Student: The target is a FlgN family protein from Halorhodospira. Where does our 71-residue minibinder sit on it?

Target: MTPAEHDRSGHPPRQPLDTELAQRLAVRVERCQVRAGELAETLELEARRLIDRELDGFDEILRHKAAQVEALEEAEQQLRRVLTEAGYPAGTAGVRAMLRTAPESLRTAWGELEQLLRTIQARNEANGRLIHRNLDHTRRLLDLATGAHQRTDELTYGTHGGYTTSDRSRRITQA

Starting binder: MSKAVIEGFEEFKVKNTKLGLLVKAKYNGENLFLYLIDNKDKDSEEYKEFKKKQEEVVELLLKIFEEKEKS

Structure prediction before any mutation:
Amino acid sequence: MTPAEHDRSGHPPRQPLDTELAQRLAVRVERCQVRAGELAETLELEARRLIDRELDGFDEILRHKAAQVEALEEAEQQLRRVLTEAGYPAGTAGVRAMLRTAPESLRTAWGELEQLLRTIQARNEANGRLIHRNLDHTRRLLDLATGAHQRTDELTYGTHGGYTTSDRSRRITQA
Amino acid sequence: MSKAVIEGFEEFKVKNTKLGLLVKAKYNGENLFLYLIDNKDKDSEEYKEFKKKQEEVVELLLKIFEEKEKS
């Protein structure tokens, strides 16, 4: 749309998204989908371990999760770079402007990516709740198993300044 | 803490990870599993409270297994 032309005939027709740009965006969207799918799968494995209270292999799951978050962030950054280099504004406004003229296939792929990202966020939040439940369960069990012992003990354990090696060393030297 | 309570605890395992500390124990056949998030996460009051609760639980477990080694 140019300012000189719209006064006489209404809105000019929208230009289709450039074919080469649409193809580059489709490639980047697909890469994001792959990375997001990997992370979504790892989040499900994480949930299963939290439910089963299984430590073996959990550190490997966390290592994969961290790497997959970084890979997804990199893929998302590359997708955003294609948009900004093509002249679209940053953020939601740029995406919306691009999608108005995008081929239907790109619009569909973009919607699928957005849904997958929402699933990842929901899964991650649910896993956070499982972590909290495991902590609460453990605390209640410990209180039941040791509650009378704590009430009668004049000695308090120190502040939580450390489950680290140095805190344990300080406790030993004081004894 | 009674000897019966201390004797009920077993299989204490701690693993340091890049994202935090993993702690496992067992009490009378029931698994206890904790994931302690590292300090580099959120500044929110919710995360600070969660972290404090985690640290308190780990201190209790450490005390129990220290007493177990003495007996």

Tutor: On a mostly helical site, around target residues 50–66 and 131–146. All structures and binding effects here are computed predictions, not measurements.

Student: The first variant edits the binder with Val5→Ala, Leu21→Ile and Phe50→Leu. Val5 touches target Ala145, Leu21 has no steady partner, and Phe50, in helix 2, meets target Ile131, His132 and Leu135. Does this leave binding intact?

Tutor: Yes, predicted binding is essentially untouched. Ala5 keeps its contact while Leu50 keeps only target His132, suggesting that this ring is dispensable. The starting binder remains the working design.

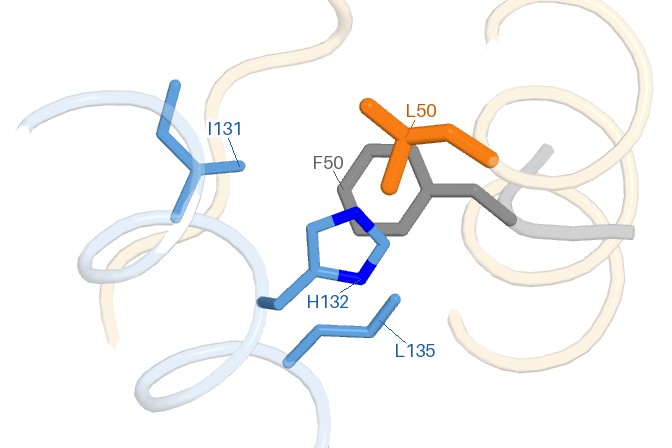
Phe50→Leu beside target Ile131, His132 and Leu135, with the old side chain gray, the new orange and target residues blue. Only one of the repeated predictions is pictured each time, with dashes for its possible hydrogen bonds; the text counts only contacts that most of the models share.

Student: Take Val5→Thr, Glu55→Arg and Ile64→Lys. Val5 meets target Ala145, Ile64 grazes target Leu142 and Thr146, and Glu55 lacks steady contact. Does this retain, exceed or fall short of the working design's binding?

Tutor: It falls far short in the prediction. No reliable placement emerges, so contacts cannot explain why.

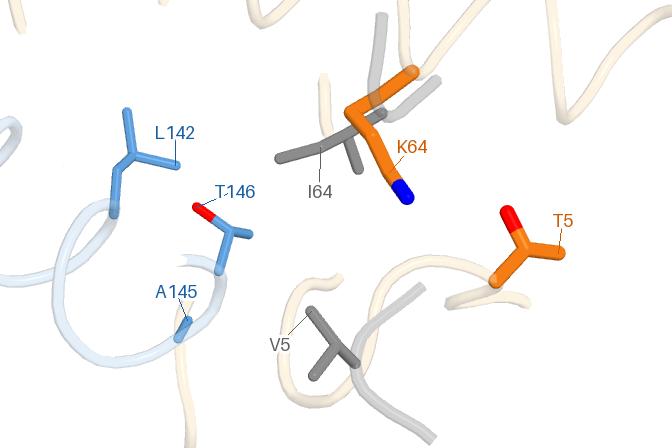
Val5→Thr and Ile64→Lys, laid onto the earlier pose, near target Leu142, Ala145 and Thr146.

Student: Binder loop residue Leu19 touches target Leu62 and Ala66. In the binder's strands, Tyr27 meets target Leu141 and Ile37 has no steady partner. With Leu19→Phe, Tyr27→Phe and Ile37→Pro, is binding tightened or loosened?

Tutor: Greatly tightened, by the look of the prediction, and this becomes the working design. In a shifted pose, Phe19 adds target Arg63, Phe27 keeps its partner, Pro37 grazes target Ile131, and binder Phe33 gains target Glu54. Phe19's broad ring may cover the helix better, though no edit is isolated.

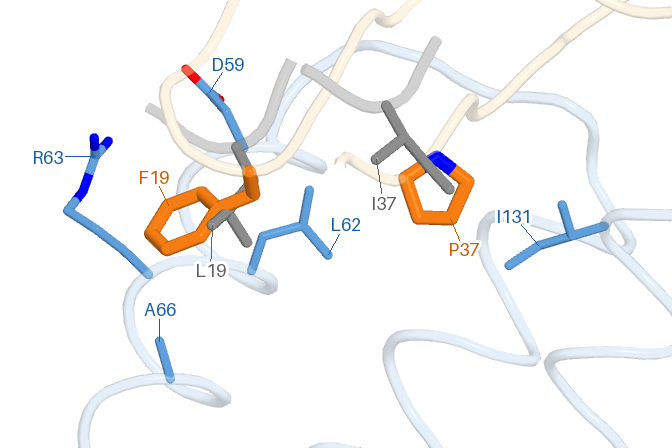
Leu19→Phe and Ile37→Pro with target Leu62, Arg63, Ala66 and Ile131.

Student: In binder helix 2, Leu62 grazes target Ile172, Glu66 forms a salt bridge with target Arg168, and Glu67 lacks steady contact. Is binding preserved with Leu62→Glu, Glu66→Thr and Glu67→Val?

Tutor: No, predicted binding is reduced. None of the new residues holds a contact. Losing the charge pair may matter, and threonine and valine, branched near the backbone, suit helices poorly.

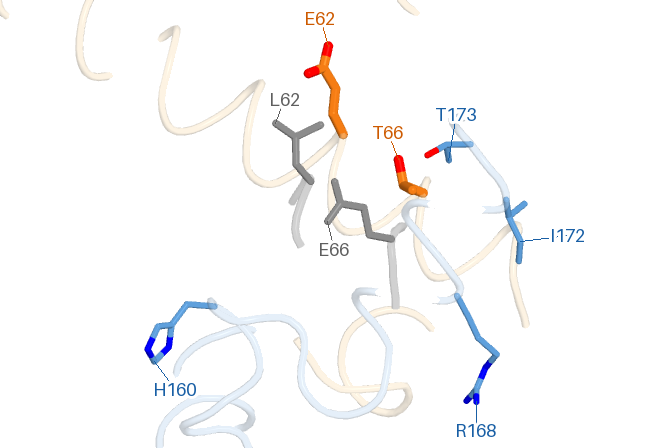
Glu66→Thr and Leu62→Glu near target Arg168 and Ile172.

Student: Judge Val14→Asp, Val57→Ile and Leu62→Glu. Val14 and Leu62 brush target Thr173 and Ile172 respectively, while Val57 nestles against target Leu135, Thr138, Arg139 and Leu142. Does binding drop?

Tutor: Yes, predicted binding drops sharply, with no dependable pose. Crowding at binder position 57 or the added charges could be responsible.

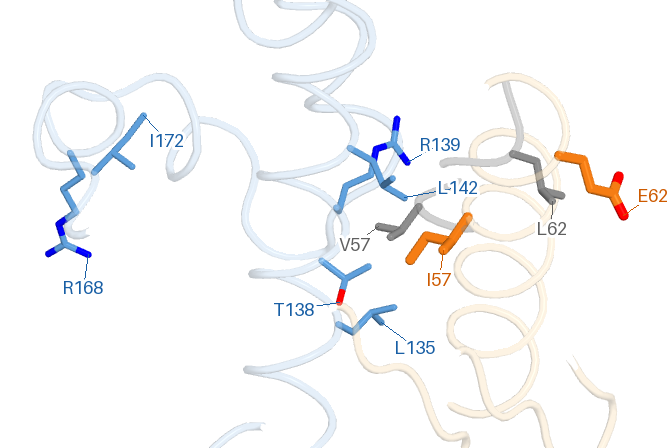
Val57→Ile and Leu62→Glu with target Leu135, Thr138, Arg139, Leu142 and Ile172.

Student: Does the Ile6→Phe, Glu30→Asp and Pro37→Val variant outperform the working design? Ile6 has no steady partner, Glu30 skims target Arg53, and Pro37 skims target Ile131.

Tutor: No, it is predicted to underperform badly. Phe6 reaches target His149, but Asp30 and Val37 hold no contacts, and binder Phe33 loses target Glu54. Other contacts form too, so the cause is unclear.

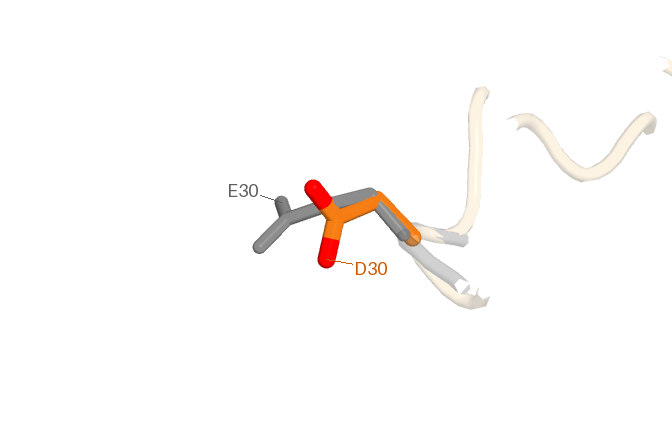
Glu30→Asp, with the old binder laid onto the new pose.

Student: Do Leu22→Ile, Pro37→Glu and Lys53→Glu leave binding intact? Leu22 rests on target Leu55 and Phe58, Pro37 brushes target Ile131, and Lys53 meets target Leu135 and pairs with target Asp136.

Tutor: Yes, essentially untouched in the prediction, so the working design stays. Ile22 keeps both partners, Glu37 has none, and Glu53 keeps only target Leu135. Neither proline nor salt bridge seems essential, though a new contact from binder Leu32 to target Thr138 may compensate.

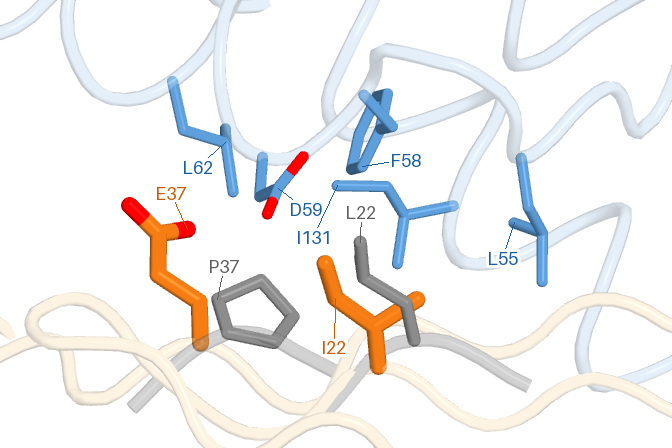
Leu22→Ile and Pro37→Glu with target Leu55, Phe58 and Ile131.

Student: With Phe19→Ile, Lys24→Tyr and Glu69→Met, is binding tightened or loosened? Phe19 covers target Leu62, Arg63 and Ala66. Lys24 touches target Leu55 and hydrogen-bonds to target Arg53's backbone, and Glu69 grazes target Arg171.

Tutor: Loosened, going by the prediction. Ile19 loses target Arg63, Tyr24 loses the hydrogen bond, and Met69 has no steady partner. Reduced coverage and the missing bond may both contribute.

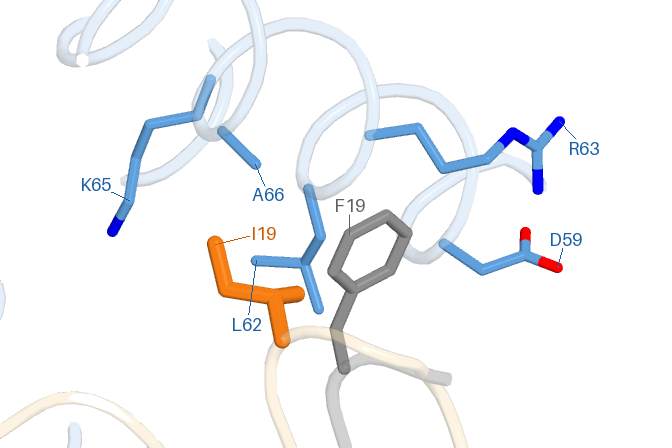
Phe19→Ile beside target Leu62, Arg63 and Ala66.

Student: Is binding preserved with Glu30→Gln, Phe33→Pro and Glu69→Leu? The glutamates brush target Arg53 and Arg171 respectively. Phe33, in strand 3, lies against target Leu50, Arg53, Glu54, Leu55 and Phe58, and its backbone hydrogen-bonds to target Asn134.

Tutor: No, predicted binding is greatly reduced. Pro33 keeps only target Arg53 and Leu55, while Gln30 and Leu69 touch little or nothing. Proline lacks both the aromatic ring and a backbone NH, so packing and strand probably both suffer.

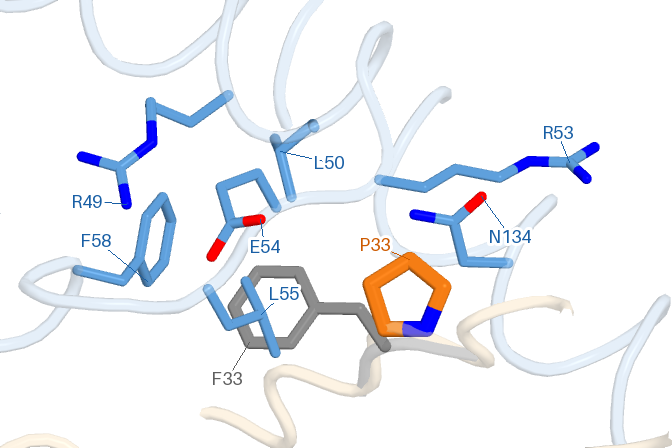
Phe33→Pro among target Leu50, Arg53, Leu55, Phe58 and Asn134.

Student: Judge Asn16→Tyr, Phe27→Val and Leu60→Pro. Asn16 lacks steady contact, Phe27 meets target Leu141, and Leu60 meets target Leu142. Does binding drop?

Tutor: Yes, computed binding drops steeply. The pose moves, yet these positions keep their partners, so contacts explain little. Proline may distort binder helix 2.

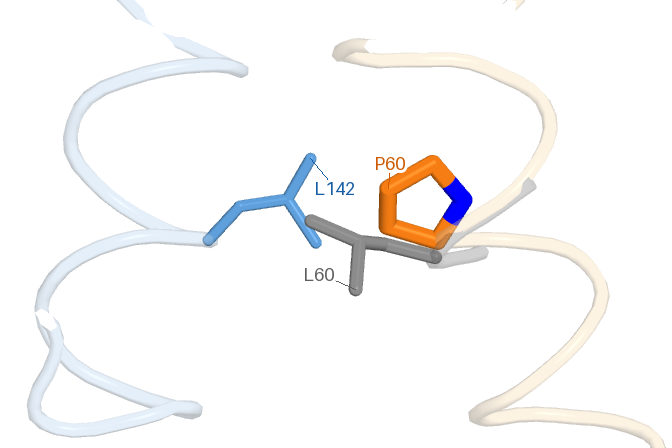
Leu60→Pro beside target Leu142, with the old binder laid onto the new pose.

Student: Does the Lys24→Gln, Lys53→Glu and Leu60→Glu variant outperform the working design? Lys24 engages target Arg53 and Leu55, Lys53 target Leu135 and Asp136, and Leu60 target Leu142.

Tutor: Yes, it outperforms in predicted binding and becomes the working design. Gln24 and Glu60 keep those contacts, while Glu53 merely brushes target Leu135 and Arg139. The pose shifts, binder Lys13 pairs with target Asp56, and binder Asn31 hydrogen-bonds to the backbone of target Asp52 and Arg53. These indirect gains may explain it, but no single edit earns the credit.

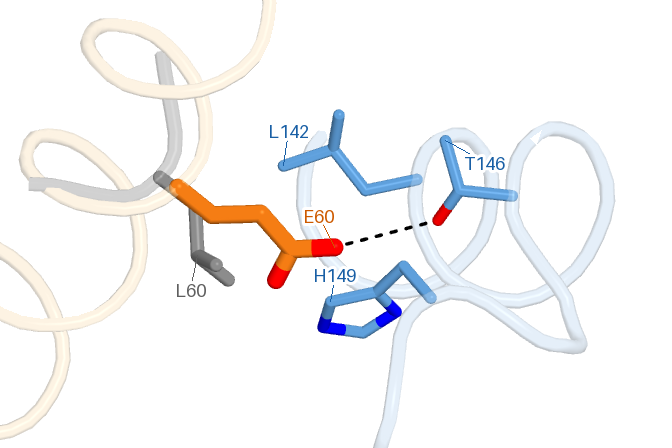
Leu60→Glu near target Leu142, Thr146 and His149, with the old binder laid onto the new pose.

Student: Do Gln24→Ala, Leu32→Ile and Tyr35→Trp leave binding intact? Gln24 engages target Arg53 and Leu55, Leu32 target Leu141, and Tyr35 target Phe58, Leu62 and Ile131.

Tutor: No, they severely impair predicted binding, leaving the placement uncertain. Alanine cannot supply glutamine's side-chain hydrogen bond, and tryptophan may be too bulky here.

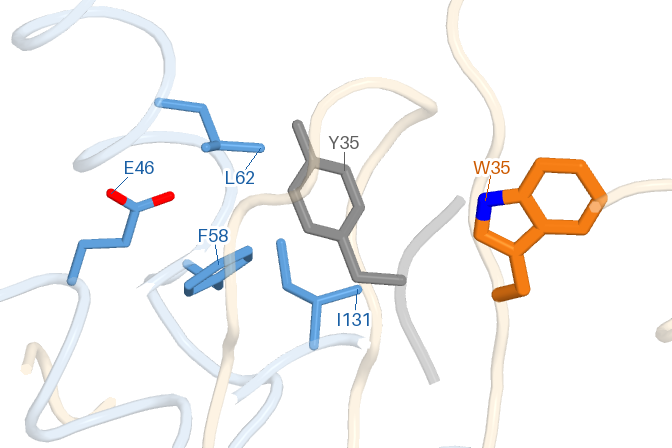
Tyr35→Trp, laid onto the earlier pose, near target Phe58, Leu62 and Ile131.

Student: Take Phe12→Leu, Thr17→Ile and Lys63→Asp. Phe12 has no steady partner, Thr17 touches target Asp59, and Lys63 skims target Tyr157. Does this retain, exceed or fall short of the working design's binding?

Tutor: It retains it, as modelled, and the working design stays. Ile17 keeps its partner and Asp63 has none. Binder Lys15 loses its salt bridge to target Asp59, binder Asn31 its bond to target Asp52, and binder Glu60 its contact with target Leu142, so these look dispensable.

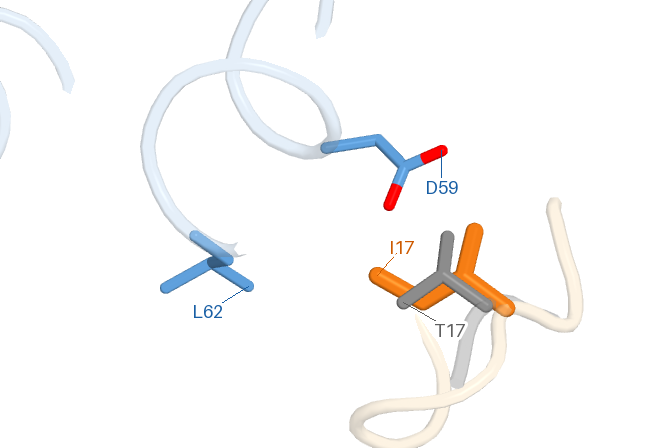
Thr17→Ile near target Asp59 and Leu62, with the old binder laid onto the new pose.

Student: With Asn31→Ser, Phe33→Thr and Lys63→Arg, is binding tightened or loosened? Asn31 bonds to target Asp52 and Arg53, Phe33 covers the target patch from Leu50 to Phe58, and Lys63 skims target Tyr157.

Tutor: Much loosened, by the look of the prediction. Ser31 trades its bonds for a backbone bond to target His137, Thr33 loses target Leu50, Glu54 and Phe58, and Arg63 of the binder lacks steady contact. As with proline, a small residue at 33 probably leaves that patch underfilled.

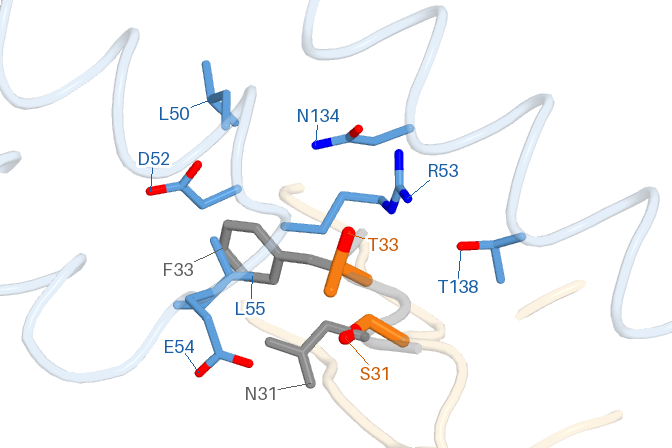
Phe33→Thr and Asn31→Ser with target Leu50, Asp52, Arg53 and Leu55.

Student: Is binding preserved with Asn31→Trp, Leu34→Ser and Glu55→Ser? Asn31 bonds to target Asp52 and Arg53, Leu34 rests on target Leu135, and Glu55 grazes target Ile172.

Tutor: No, predicted binding is heavily reduced, without a trustworthy pose. Tryptophan may not fit against the target loop, and serine offers little nonpolar surface to replace leucine's.

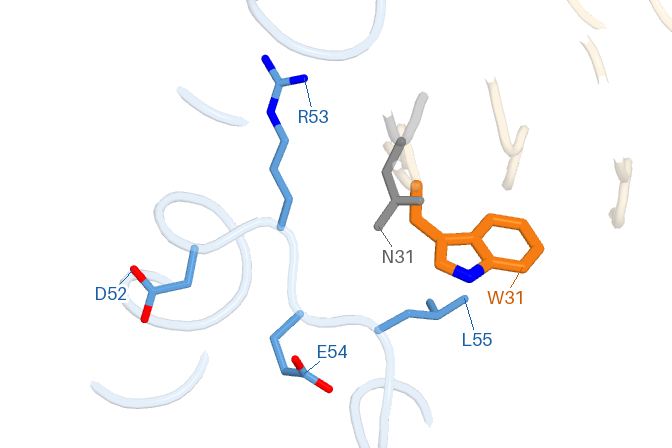
Asn31→Trp beside target Asp52, Arg53, Glu54 and Leu55.

Student: Which design comes out best?

Tutor: The one carrying Leu19→Phe, Tyr27→Phe and Ile37→Pro, then Lys24→Gln, Lys53→Glu and Leu60→Glu. Its predicted binding is far better than the start's, with a confidently modelled interface.

Final binder: MSKAVIEGFEEFKVKNTKFGLLVQAKFNGENLFLYLPDNKDKDSEEYKEFKKEQEEVVEELLKIFEEKEKS

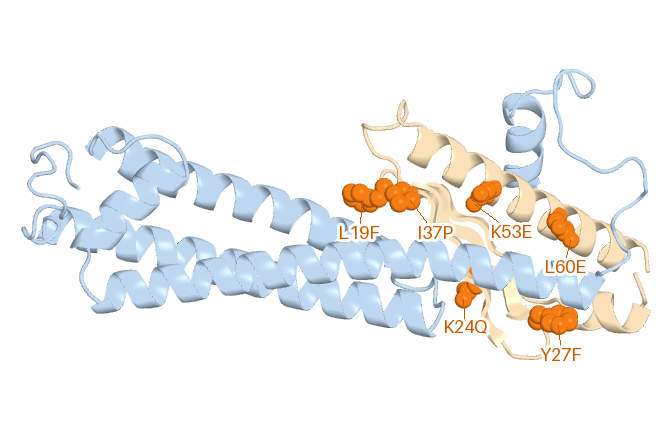
The final complex, target pale blue and binder pale orange, with side chains that differ from the start as orange spheres.

Student: What does this target want from a binder?

Tutor: The predictions favor aromatic binder residues on its nonpolar patches: Phe33 against target Leu50, Leu55 and Phe58, Phe19 over target Leu62 and Ala66, and Tyr35 reaching target Ile131. Hydrophobic binder residues 27, 32, 34, 57 and 61 cover target Leu135, Leu141 and Leu142. At binder positions 24 and 31, the predictions favor polar side chains that hydrogen-bond to the target backbone around Arg53.

They disfavor variants with small residues at binder position 33, proline at 60, or tryptophan at 31 or 35, while some salt bridges appear expendable. Since the edits come in groups, each of these preferences is an inference.